The target is a YbjN domain-containing protein from Scytonema, or possibly one domain of it.

Target sequence: MTNPEISQLLPILQQNGFVTQLLPASNEFPNEQLFVALGTEHKYQTWKLEMLLLPGVDDPPLLQLFLLLPLEVRETAILNLVSVIVYLNDRLPLPGFGFNWQDGIIYYRLIVPCPNQELDGEAILGTIRMICYLVDEFVEILEDVAQGNKNQEQGMQAIEQKIAG

Its site is a face of strands bordered by loops, mixing hydrophobic and charged side chains. The binder is a 73-residue minibinder that meets it with two helices.

Starting binder sequence: MKTLKFDNYDEAILFKDIVIPALGVDLSLVKLREESPDGGKASIPVPDEEYERLKKMAEKYKNARKKYSSYSL

Backbone model:
């Protein structure tokens, strides 16, 4: 069996109306990267989900889905934000959101094993749609906490209201 | 206008398409400039008042992408 290539996802993604961008391997990024445009309601923006097969892992291969949320984070809000992210992930069917402490970056990151050296296009498509939904539901709350407009308790309350509503 | 510089065109396109819109900067009239077609370098003109904010985010975005794209078990 040969390892899958991320480009194998292009037909199913394009047939389902996704705008895609395939970046070749380079000195800085040793594997091909596939970006998928996600339409969002947040600030009327398009977000790009990055997909790649993690290098050096092939039994089974691991597909990483990574979405940077380029939200500004105030240093004084970091502890509130991290607490709200943990609270949120505990309530998600598909966790999760994360925070990069070194660079102050909010993200959503998911690792999907690829059994039998195959990319399951239907399952991956459904996963992409779920990620888009979760970001649309919660990114504004995360931004408010990150900017200090909501504290920890207010962020948690906003999450509960989204889930109930 | 000030100029964000990128070592390759694909990185500039990703930043223009992913990060700048998420920060609420209106670039509807701004076009990507190719600095070196054979070397792939590019730049994005941005409003002066947004330059430092966008430059800082470009560095953070690239660092995060590098970390997770080379991440292994």
């Amino acid at each position: 069996m040969t390892n899958p290539e991320i480009s194998q996802l292009l037909p199913i993604l394009q047939q389902n109306g996704f705008v895609t961008q395939l970046l070749p391997a380079s000195n800085e990024f040793p594997n091909e990267q596939l970006f998928v445009a996600l339409g969002t309601e947040h600030k009327y923006q398009t977000w790009k989900l990055e997909m790649l097969l993690l290098p050096g892992v092939d039994d089974p291969p691991l597909l990483q889905l990574f979405l940077l949320l380029p939200l500004e984070v105030r240093e004084t809000a970091i502890l509130n934000l991290v607490s709200v992210i943990v609270y949120l992930n505990d309530r998600l069917p598909l966790p999760g959101f994360g925070f990069n402490w070194q660079d102050g970056i909010i993200y959503y990151r998911l690792i999907v094993p690829c059994p039998n050296q195959e990319l399951d296009g239907e399952a991956i498509l459904g996963t992409i749609r779920m990620i888009c939904y979760l970001v649309d539901e919660f990114v504004e709350i995360l931004e408010d906490v990150a900017q200090g407009n909501k504290n920890q308790e207010q962020g948690m309350q906003a999450i509960e209201q989204k889930i109930a509503g | 206008m000030k100029t964000l510089k990128f070592d390759n065109y694909d990185e500039a396109i990703l930043f223009k398409d992913i990060v700048i819109p998420a920060l609420g900067v209106d670039l509807s009239l701004v076009k990507l400039r190719e600095e070196s077609p054979d070397g792939g370098k590019a730049s994005i003109p941005v409003p002066d008042e947004e330059y430092e904010r966008l430059k800082k985010m470009a560095e953070k975005y690239k660092n995060a992408r590098k970390k997770y794209s080379s991440y292994s078990l």

All structures and binding outcomes here come from computation, not measurement. Each variant is built on, and compared with, the best design so far, called the baseline. Edited residues always belong to the binder, and their contact partners to the target.

What happens with glutamate in place of Asp17 and tryptophan in place of Met57? Asp17, in the first helix, forms a salt bridge with target Lys48. Met57, in the second, rests on Pro70.

Result: The variant is predicted to bind better and becomes the baseline. Glu17 keeps the bridge, while Trp57 spreads over Pro70, Leu71, Glu72 and Ile105 and hydrogen-bonds to Glu72. A broad ring with a hydrogen-bond donor plausibly suits this partly polar patch, though the edits are not separated.

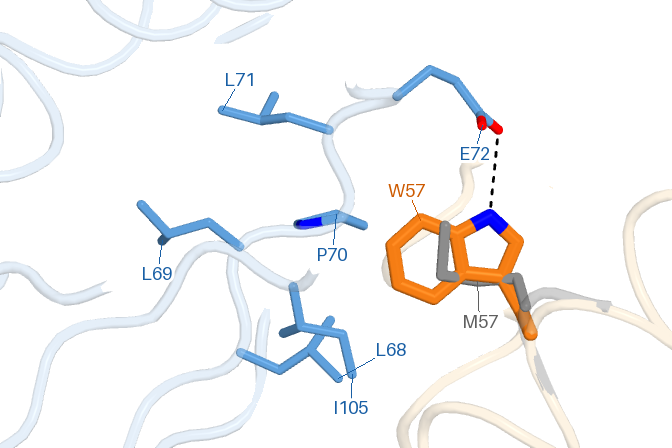
Tryptophan in place of Met57 near target Pro70, Leu71, Glu72 and Ile105, with the old side chain gray, the new one orange and target residues blue. Each close-up shows one of several predicted models, with close polar atoms joined by dashes; the text follows the consensus of the predictions, so the two can differ.

What about phenylalanine in place of both Trp57 and Tyr61? Trp57 covers the Pro70 patch, and neighboring Tyr61 touches Leu68 and hydrogen-bonds to Glu50.

Result: It is predicted to bind far worse, with no reliable placement on the target. Both positions stay aromatic but lose their donors, which may matter beside these glutamates.

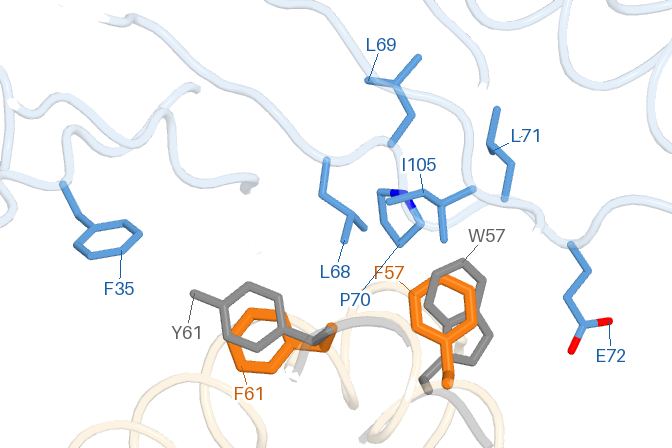
Phenylalanine in place of Trp57 and Tyr61, near target Leu68, Pro70 and Glu72.

How does the binder fare with leucine in place of Asn63 and proline in place of Ser70? Asn63, in the second helix, hydrogen-bonds to Asp103. Ser70, in the tail, grazes Pro55.

Result: Predicted binding is about the same, so the baseline stays. The binder shifts, with Leu63 against Asp103 and Pro70 against target Leu54 and Pro55. New packing may offset lost hydrogen bonds.

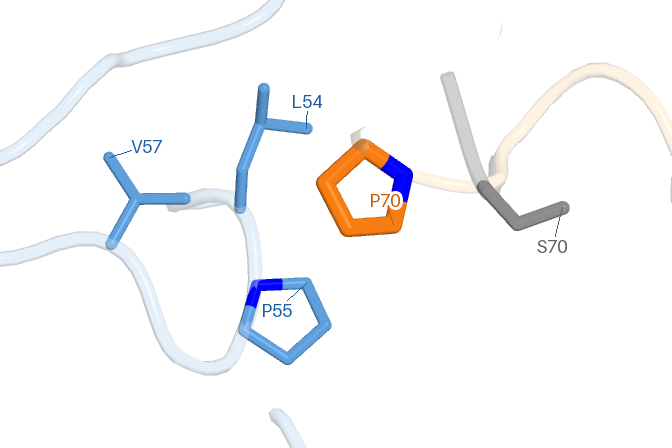
Proline in place of Ser70 near target Leu54 and Pro55, with the old binder laid onto the new pose.

What follows from proline in place of Glu17 and phenylalanine in place of Tyr68? Glu17 pairs with Lys48. Tyr68, late in the second helix, lies against Phe66, Tyr107 and Arg109, hydrogen-bonds to Asn100, and bonds through backbone to Gln64.

Result: This pair is predicted to bind worse. Phe68 keeps the packing but loses the Asn100 bond. Pro17 gives up the salt bridge and may strain its helix, so either edit could be responsible.

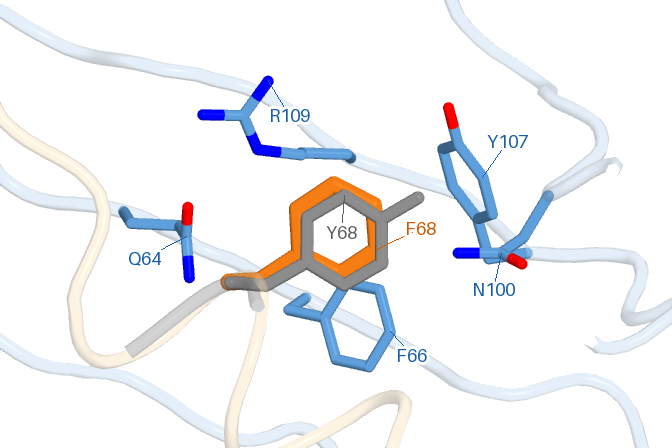
Phenylalanine in place of Tyr68, near target Phe66, Asn100, Tyr107 and Arg109.

And glutamine in place of each of Glu17, Tyr68 and Tyr71? The first two hold the contacts just described, while Tyr71, in the tail, brushes Leu54 and Arg109.

Result: The variant is predicted to bind far worse, and its position is uncertain. Losing the well-packed ring of Tyr68 is a likely cause, though not an isolated one.

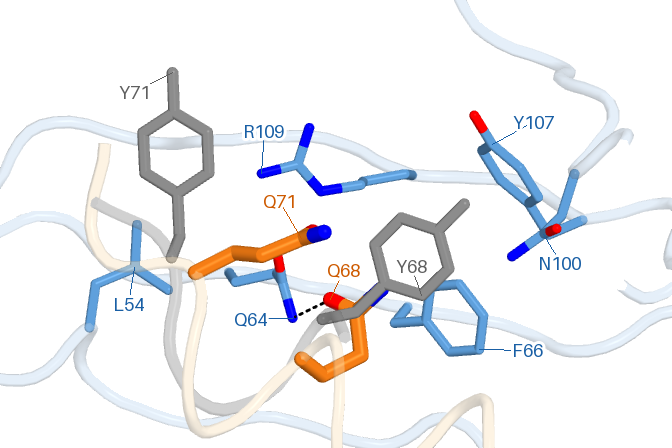
Glutamine in place of Tyr68 and Tyr71, near target Leu54, Phe66, Tyr107 and Arg109.

What does threonine in place of Trp57 do alone? The tryptophan spans Pro70, Leu71, Glu72 and Ile105.

Result: With this edit the binder is predicted to bind far worse and finds no dependable pose. Threonine is probably too short to cover the patch.

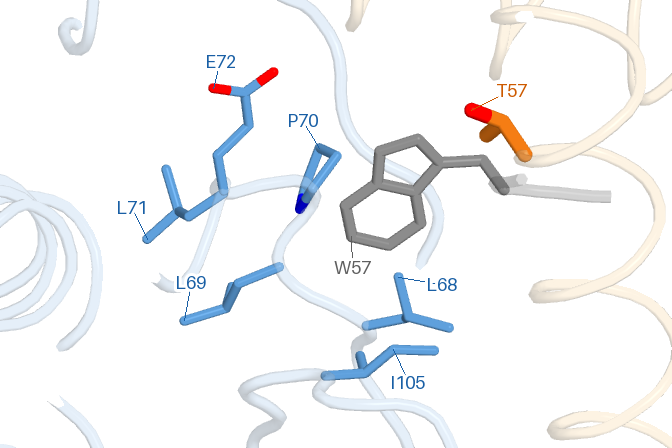
Threonine in place of Trp57, near target Pro70, Leu71, Glu72 and Ile105.

What of asparagine in place of Trp57, whose ring both packs and hydrogen-bonds to Glu72?

Result: It is predicted to bind worse, again without a trustworthy pose. Asparagine can donate a hydrogen bond, so a donor without the broad surface seems insufficient.

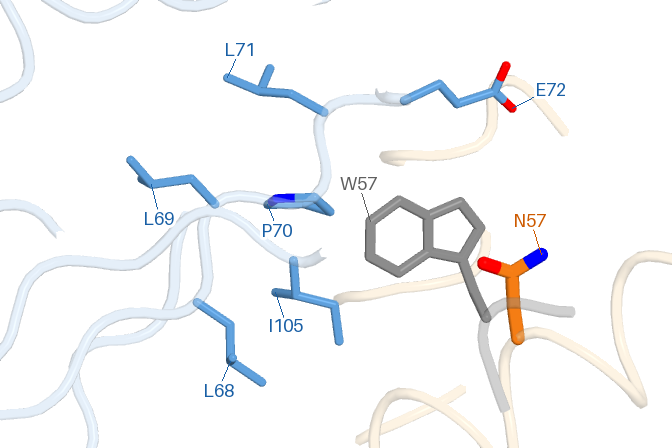
Asparagine in place of Trp57, near target Pro70, Leu71, Glu72 and Ile105.

What comes of aspartate in place of Glu17 and glutamate in place of Ala22? Glu17 bridges to Lys48, and Ala22, further along the first helix, touches Trp47 and Pro70.

Result: The prediction hardly moves, and neither edit is kept. Asp17 holds the bridge, while Glu22 keeps the packing and adds hydrogen bonds to His42 and, through backbone, Lys43. Such bonds may do little more than replace bonds to water.

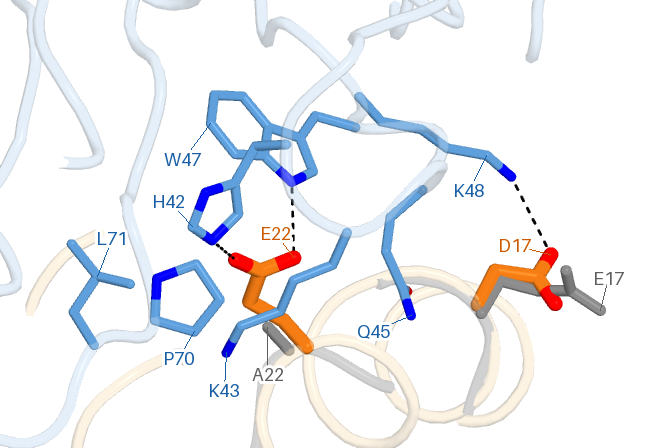
Glutamate in place of Ala22 and aspartate in place of Glu17, near target His42, Lys43, Trp47 and Lys48, with the old binder laid onto the new pose.

What is the effect of glycine in place of Ser70, the tail residue that skims Pro55?

Result: This variant is predicted to bind better and is the new baseline. Gly70 only grazes Leu54 and Pro55. Elsewhere, binder Asn8 and Asp10 reach target Glu28 and Phe29, and binder Glu17 trades Lys48 for a hydrogen bond to Gln21. The local contacts do not explain the gain, but a more flexible tail might let the binder settle.

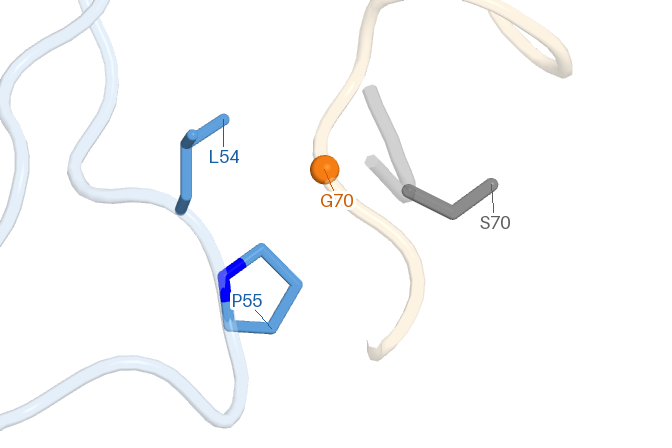
Glycine in place of Ser70, near target Leu54 and Pro55.

What happens with isoleucine in place of both Asn8 and Leu23, and glutamate in place of Lys67? Asn8, in a loop, touches Glu28, and Leu23, in the first helix, touches Pro70. Lys67, in the second helix, lightly meets Asn100.

Result: Together they are predicted to bind far worse. The contacts are essentially unchanged and offer no explanation.

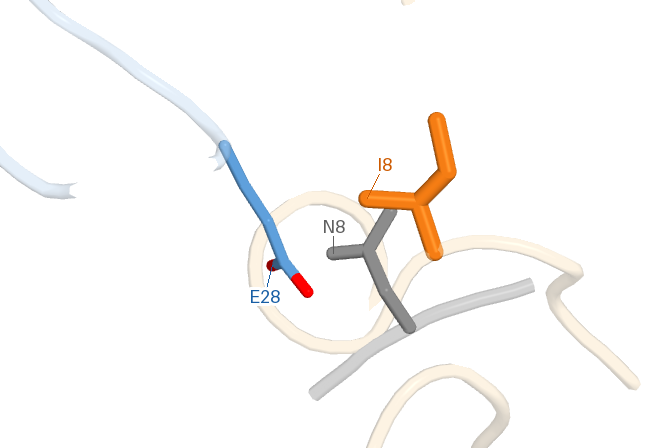
Isoleucine in place of Asn8, near target Glu28.

What about leucine in place of Glu17, methionine in place of Trp57 and phenylalanine in place of Leu73? Glu17 bonds to Gln21, Trp57 covers Leu68 and Pro70 through Glu72, and terminal Leu73 has no lasting partner.

Result: The binder is predicted to bind far worse and cannot be placed with confidence. Losing tryptophan probably contributes, but the starting design docked with Met57, so the other edits may matter too.

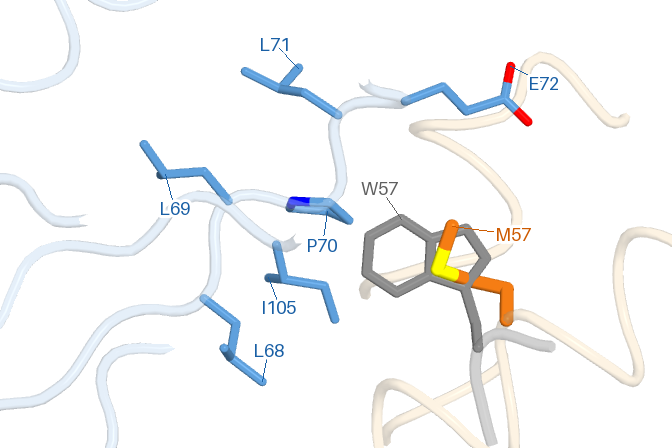
Methionine in place of Trp57, near target Leu68, Pro70, Leu71 and Glu72.

What does glutamate in place of Lys67 do by itself? The lysine only just reaches Asn100.

Result: Alone, it is predicted to bind worse. Glu67 makes the same faint contact, while binder Glu11 now sits near target Glu28. Extra negative charge may be unwelcome at a site with several acids.

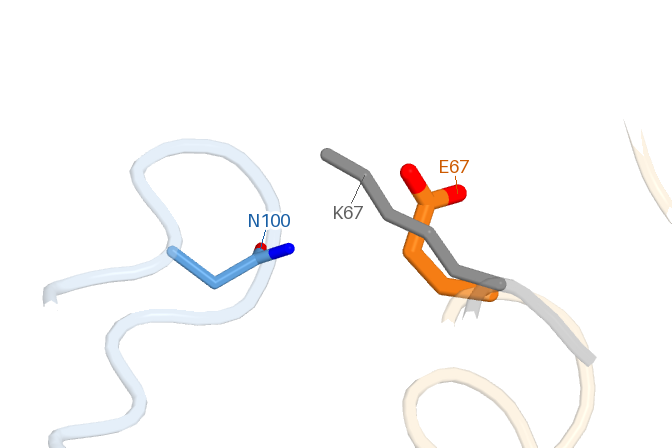
Glutamate in place of Lys67, near target Asn100.

How do aspartate in place of Ile18 and valine in place of Ala64 fare? Ile18, in the first helix, lies on Phe35 and Lys48. Ala64, in the second, grazes Ile105.

Result: Predicted binding stays about level, and the baseline stands. Val64 nestles among Phe66, Leu68, Asn100, Asp103 and Ile105. Asp18 bonds to the backbone of Lys48 but leaves Phe35, so gains and losses may cancel.

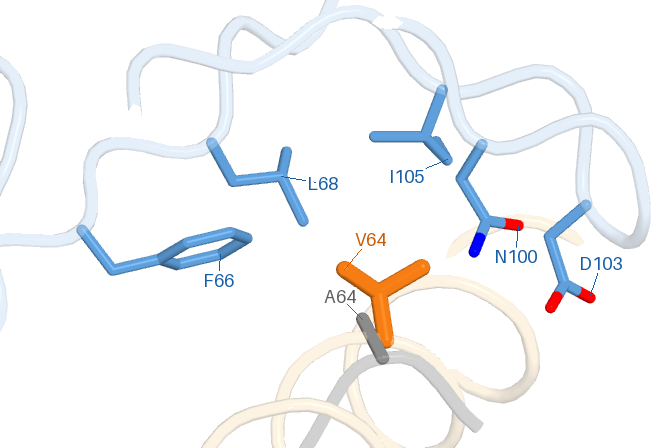
Valine in place of Ala64, near target Phe66, Leu68 and Ile105.

What follows from asparagine in place of Trp57 and arginine in place of Tyr61? Trp57 sits on the Pro70 patch, and Tyr61 now lightly touches Phe35, Glu50 and Leu68.

Result: This combination is predicted to bind far worse, with no convincing pose. Asn57 was already unfavorable on an earlier baseline, and arginine may be ill suited to hydrophobic Phe35 and Leu68.

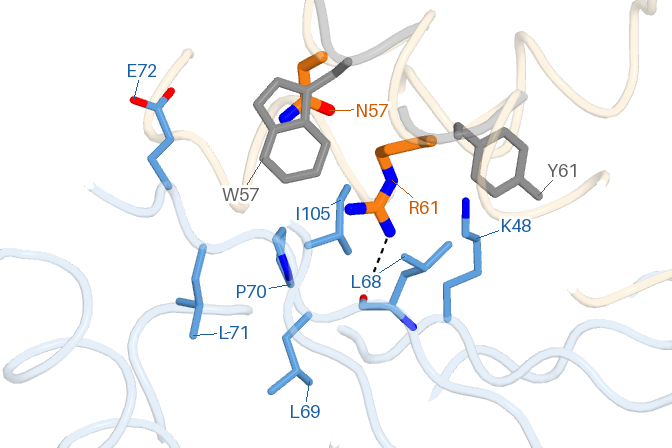
Asparagine in place of Trp57 and arginine in place of Tyr61, near target Phe35, Leu68 and Pro70.

What of threonine in place of Ser36, a strand residue with no persistent target contact?

Result: Predicted binding is essentially unchanged, and the edit is not kept. Thr36 also stays clear of the target, which likely explains the indifference.

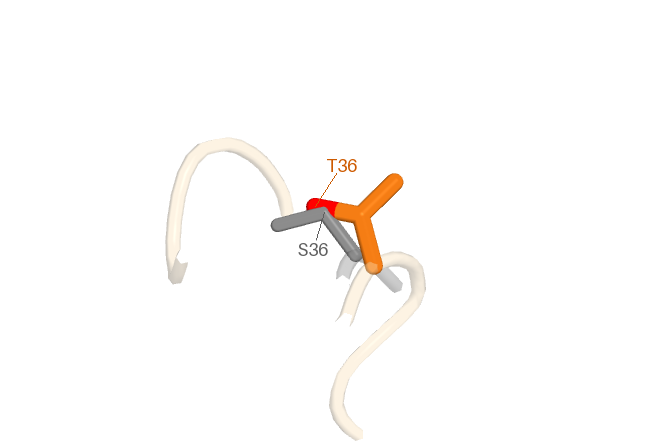
Threonine in place of Ser36, with no target residue close enough to draw.

What happens with asparagine in place of both Asp10 and Glu11, and glycine in place of Tyr71? Early in the first helix, Asp10 bonds to Ser26 and touches Phe29, which Glu11 grazes. Tyr71 brushes Pro55.

Result: The variant is predicted to bind far better and becomes the baseline. Asn10 rests on target Leu23, Asn11 still grazes Phe29, and Gly71 skims Glu28, Pro30 and Pro55. Binder Glu17 regains its bridge to Lys48. Removing acids near target Glu28 may ease repulsion, and the tail may move more freely, but no edit can be credited alone.

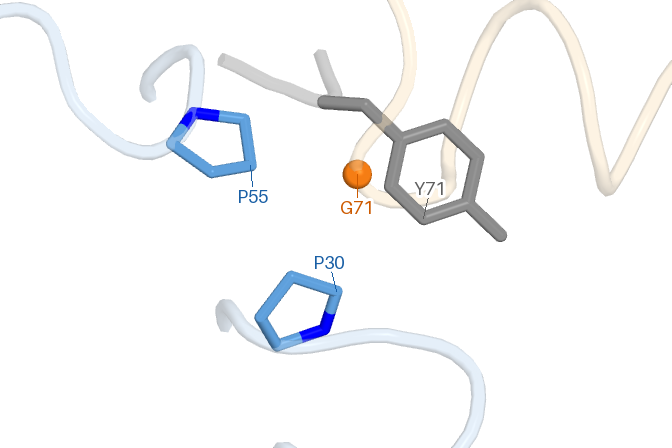
Glycine in place of Tyr71, near target Pro30 and Pro55.

What about aspartate in place of Asn8, phenylalanine in place of Leu14 and methionine in place of Glu17? Asn8 now hydrogen-bonds to Glu28, Leu14 in the first helix packs against target Leu23 and Phe35, and Glu17 pairs with Lys48.

Result: These edits give a design predicted to bind far worse. Asp8 faces the like charge of Glu28, Phe14 keeps only Phe35, and Met17 lies on Gln21 without a salt bridge. Each could contribute.

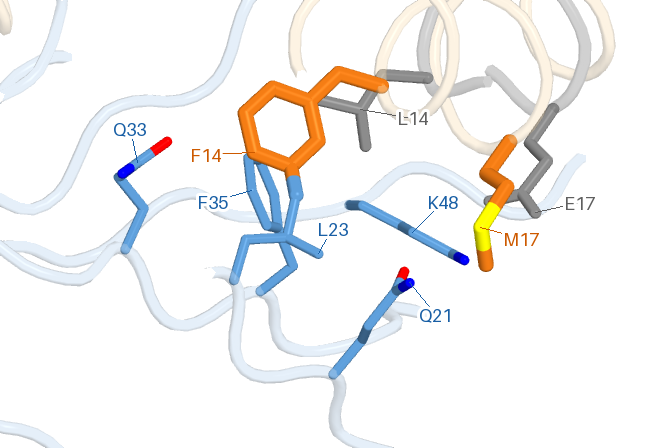
Phenylalanine in place of Leu14 and methionine in place of Glu17, near target Gln21, Leu23, Phe35 and Lys48.

What comes of phenylalanine in place of Leu23 and leucine in place of Ser69? Leu23 grazes Pro70 and Glu72. Ser69, ending the second helix, touches Phe29 and hydrogen-bonds to Glu50.

Result: It is predicted to bind far worse. Phe23 lies on Pro70, while Leu69 presses on Glu50 and Phe66 and bonds through backbone to Gln33. The salt bridges from binder Glu17 and Arg53 disappear. The added bulk may displace the helices, and leucine cannot replace serine's bond to Glu50.

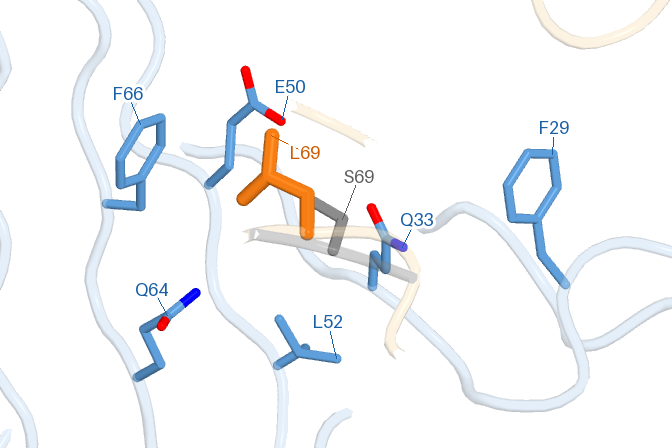
Leucine in place of Ser69, near target Phe29, Gln33, Glu50 and Phe66.

The best design carries Asn10, Asn11, Glu17, Trp57, Gly70 and Gly71. It is predicted to bind far better than the start, with a confidently modelled interface.

Final binder sequence: MKTLKFDNYNNAILFKEIVIPALGVDLSLVKLREESPDGGKASIPVPDEEYERLKKWAEKYKNARKKYSGGSL

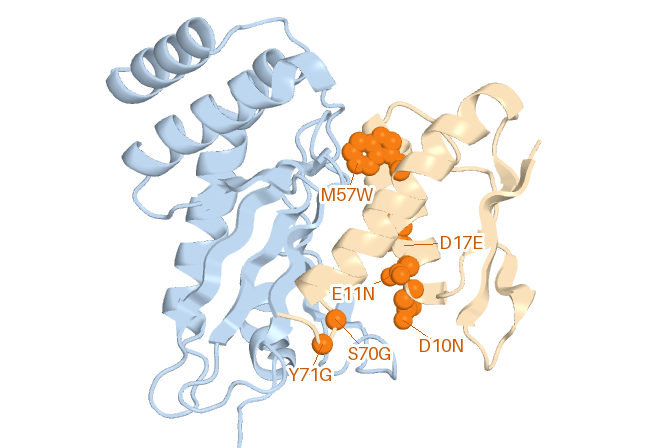
The final complex, with the target pale blue, the binder pale orange and side chains that differ from the start as orange spheres.

The predictions favor a binder anchored by its second helix, most clearly by tryptophan at position 57, covering target Pro70 through Glu72. Binder Tyr61 lies on target Leu68, and binder Tyr68 on target Phe66, Tyr107 and Arg109. Around them, binder Arg53, Lys60, Asn63, Arg65 and Ser69 offer positive charges or hydrogen bonds to target Glu72, Asp103 and Glu50. In the first helix, binder Leu14 meets target Leu23 and Phe35, and an acid at 17 faces target Lys48. Most of these preferences rest on modelled contacts or combined edits.

The predictions also favor glycine at binder position 70 and, less certainly, glycine at 71 and neutral side chains at 8, 10 and 11, near the target's Glu28 loop. They argue against small polar residues at 57 and glutamate at 67, and more tentatively against losing the ring at 68 or adding bulk at 23 and 69.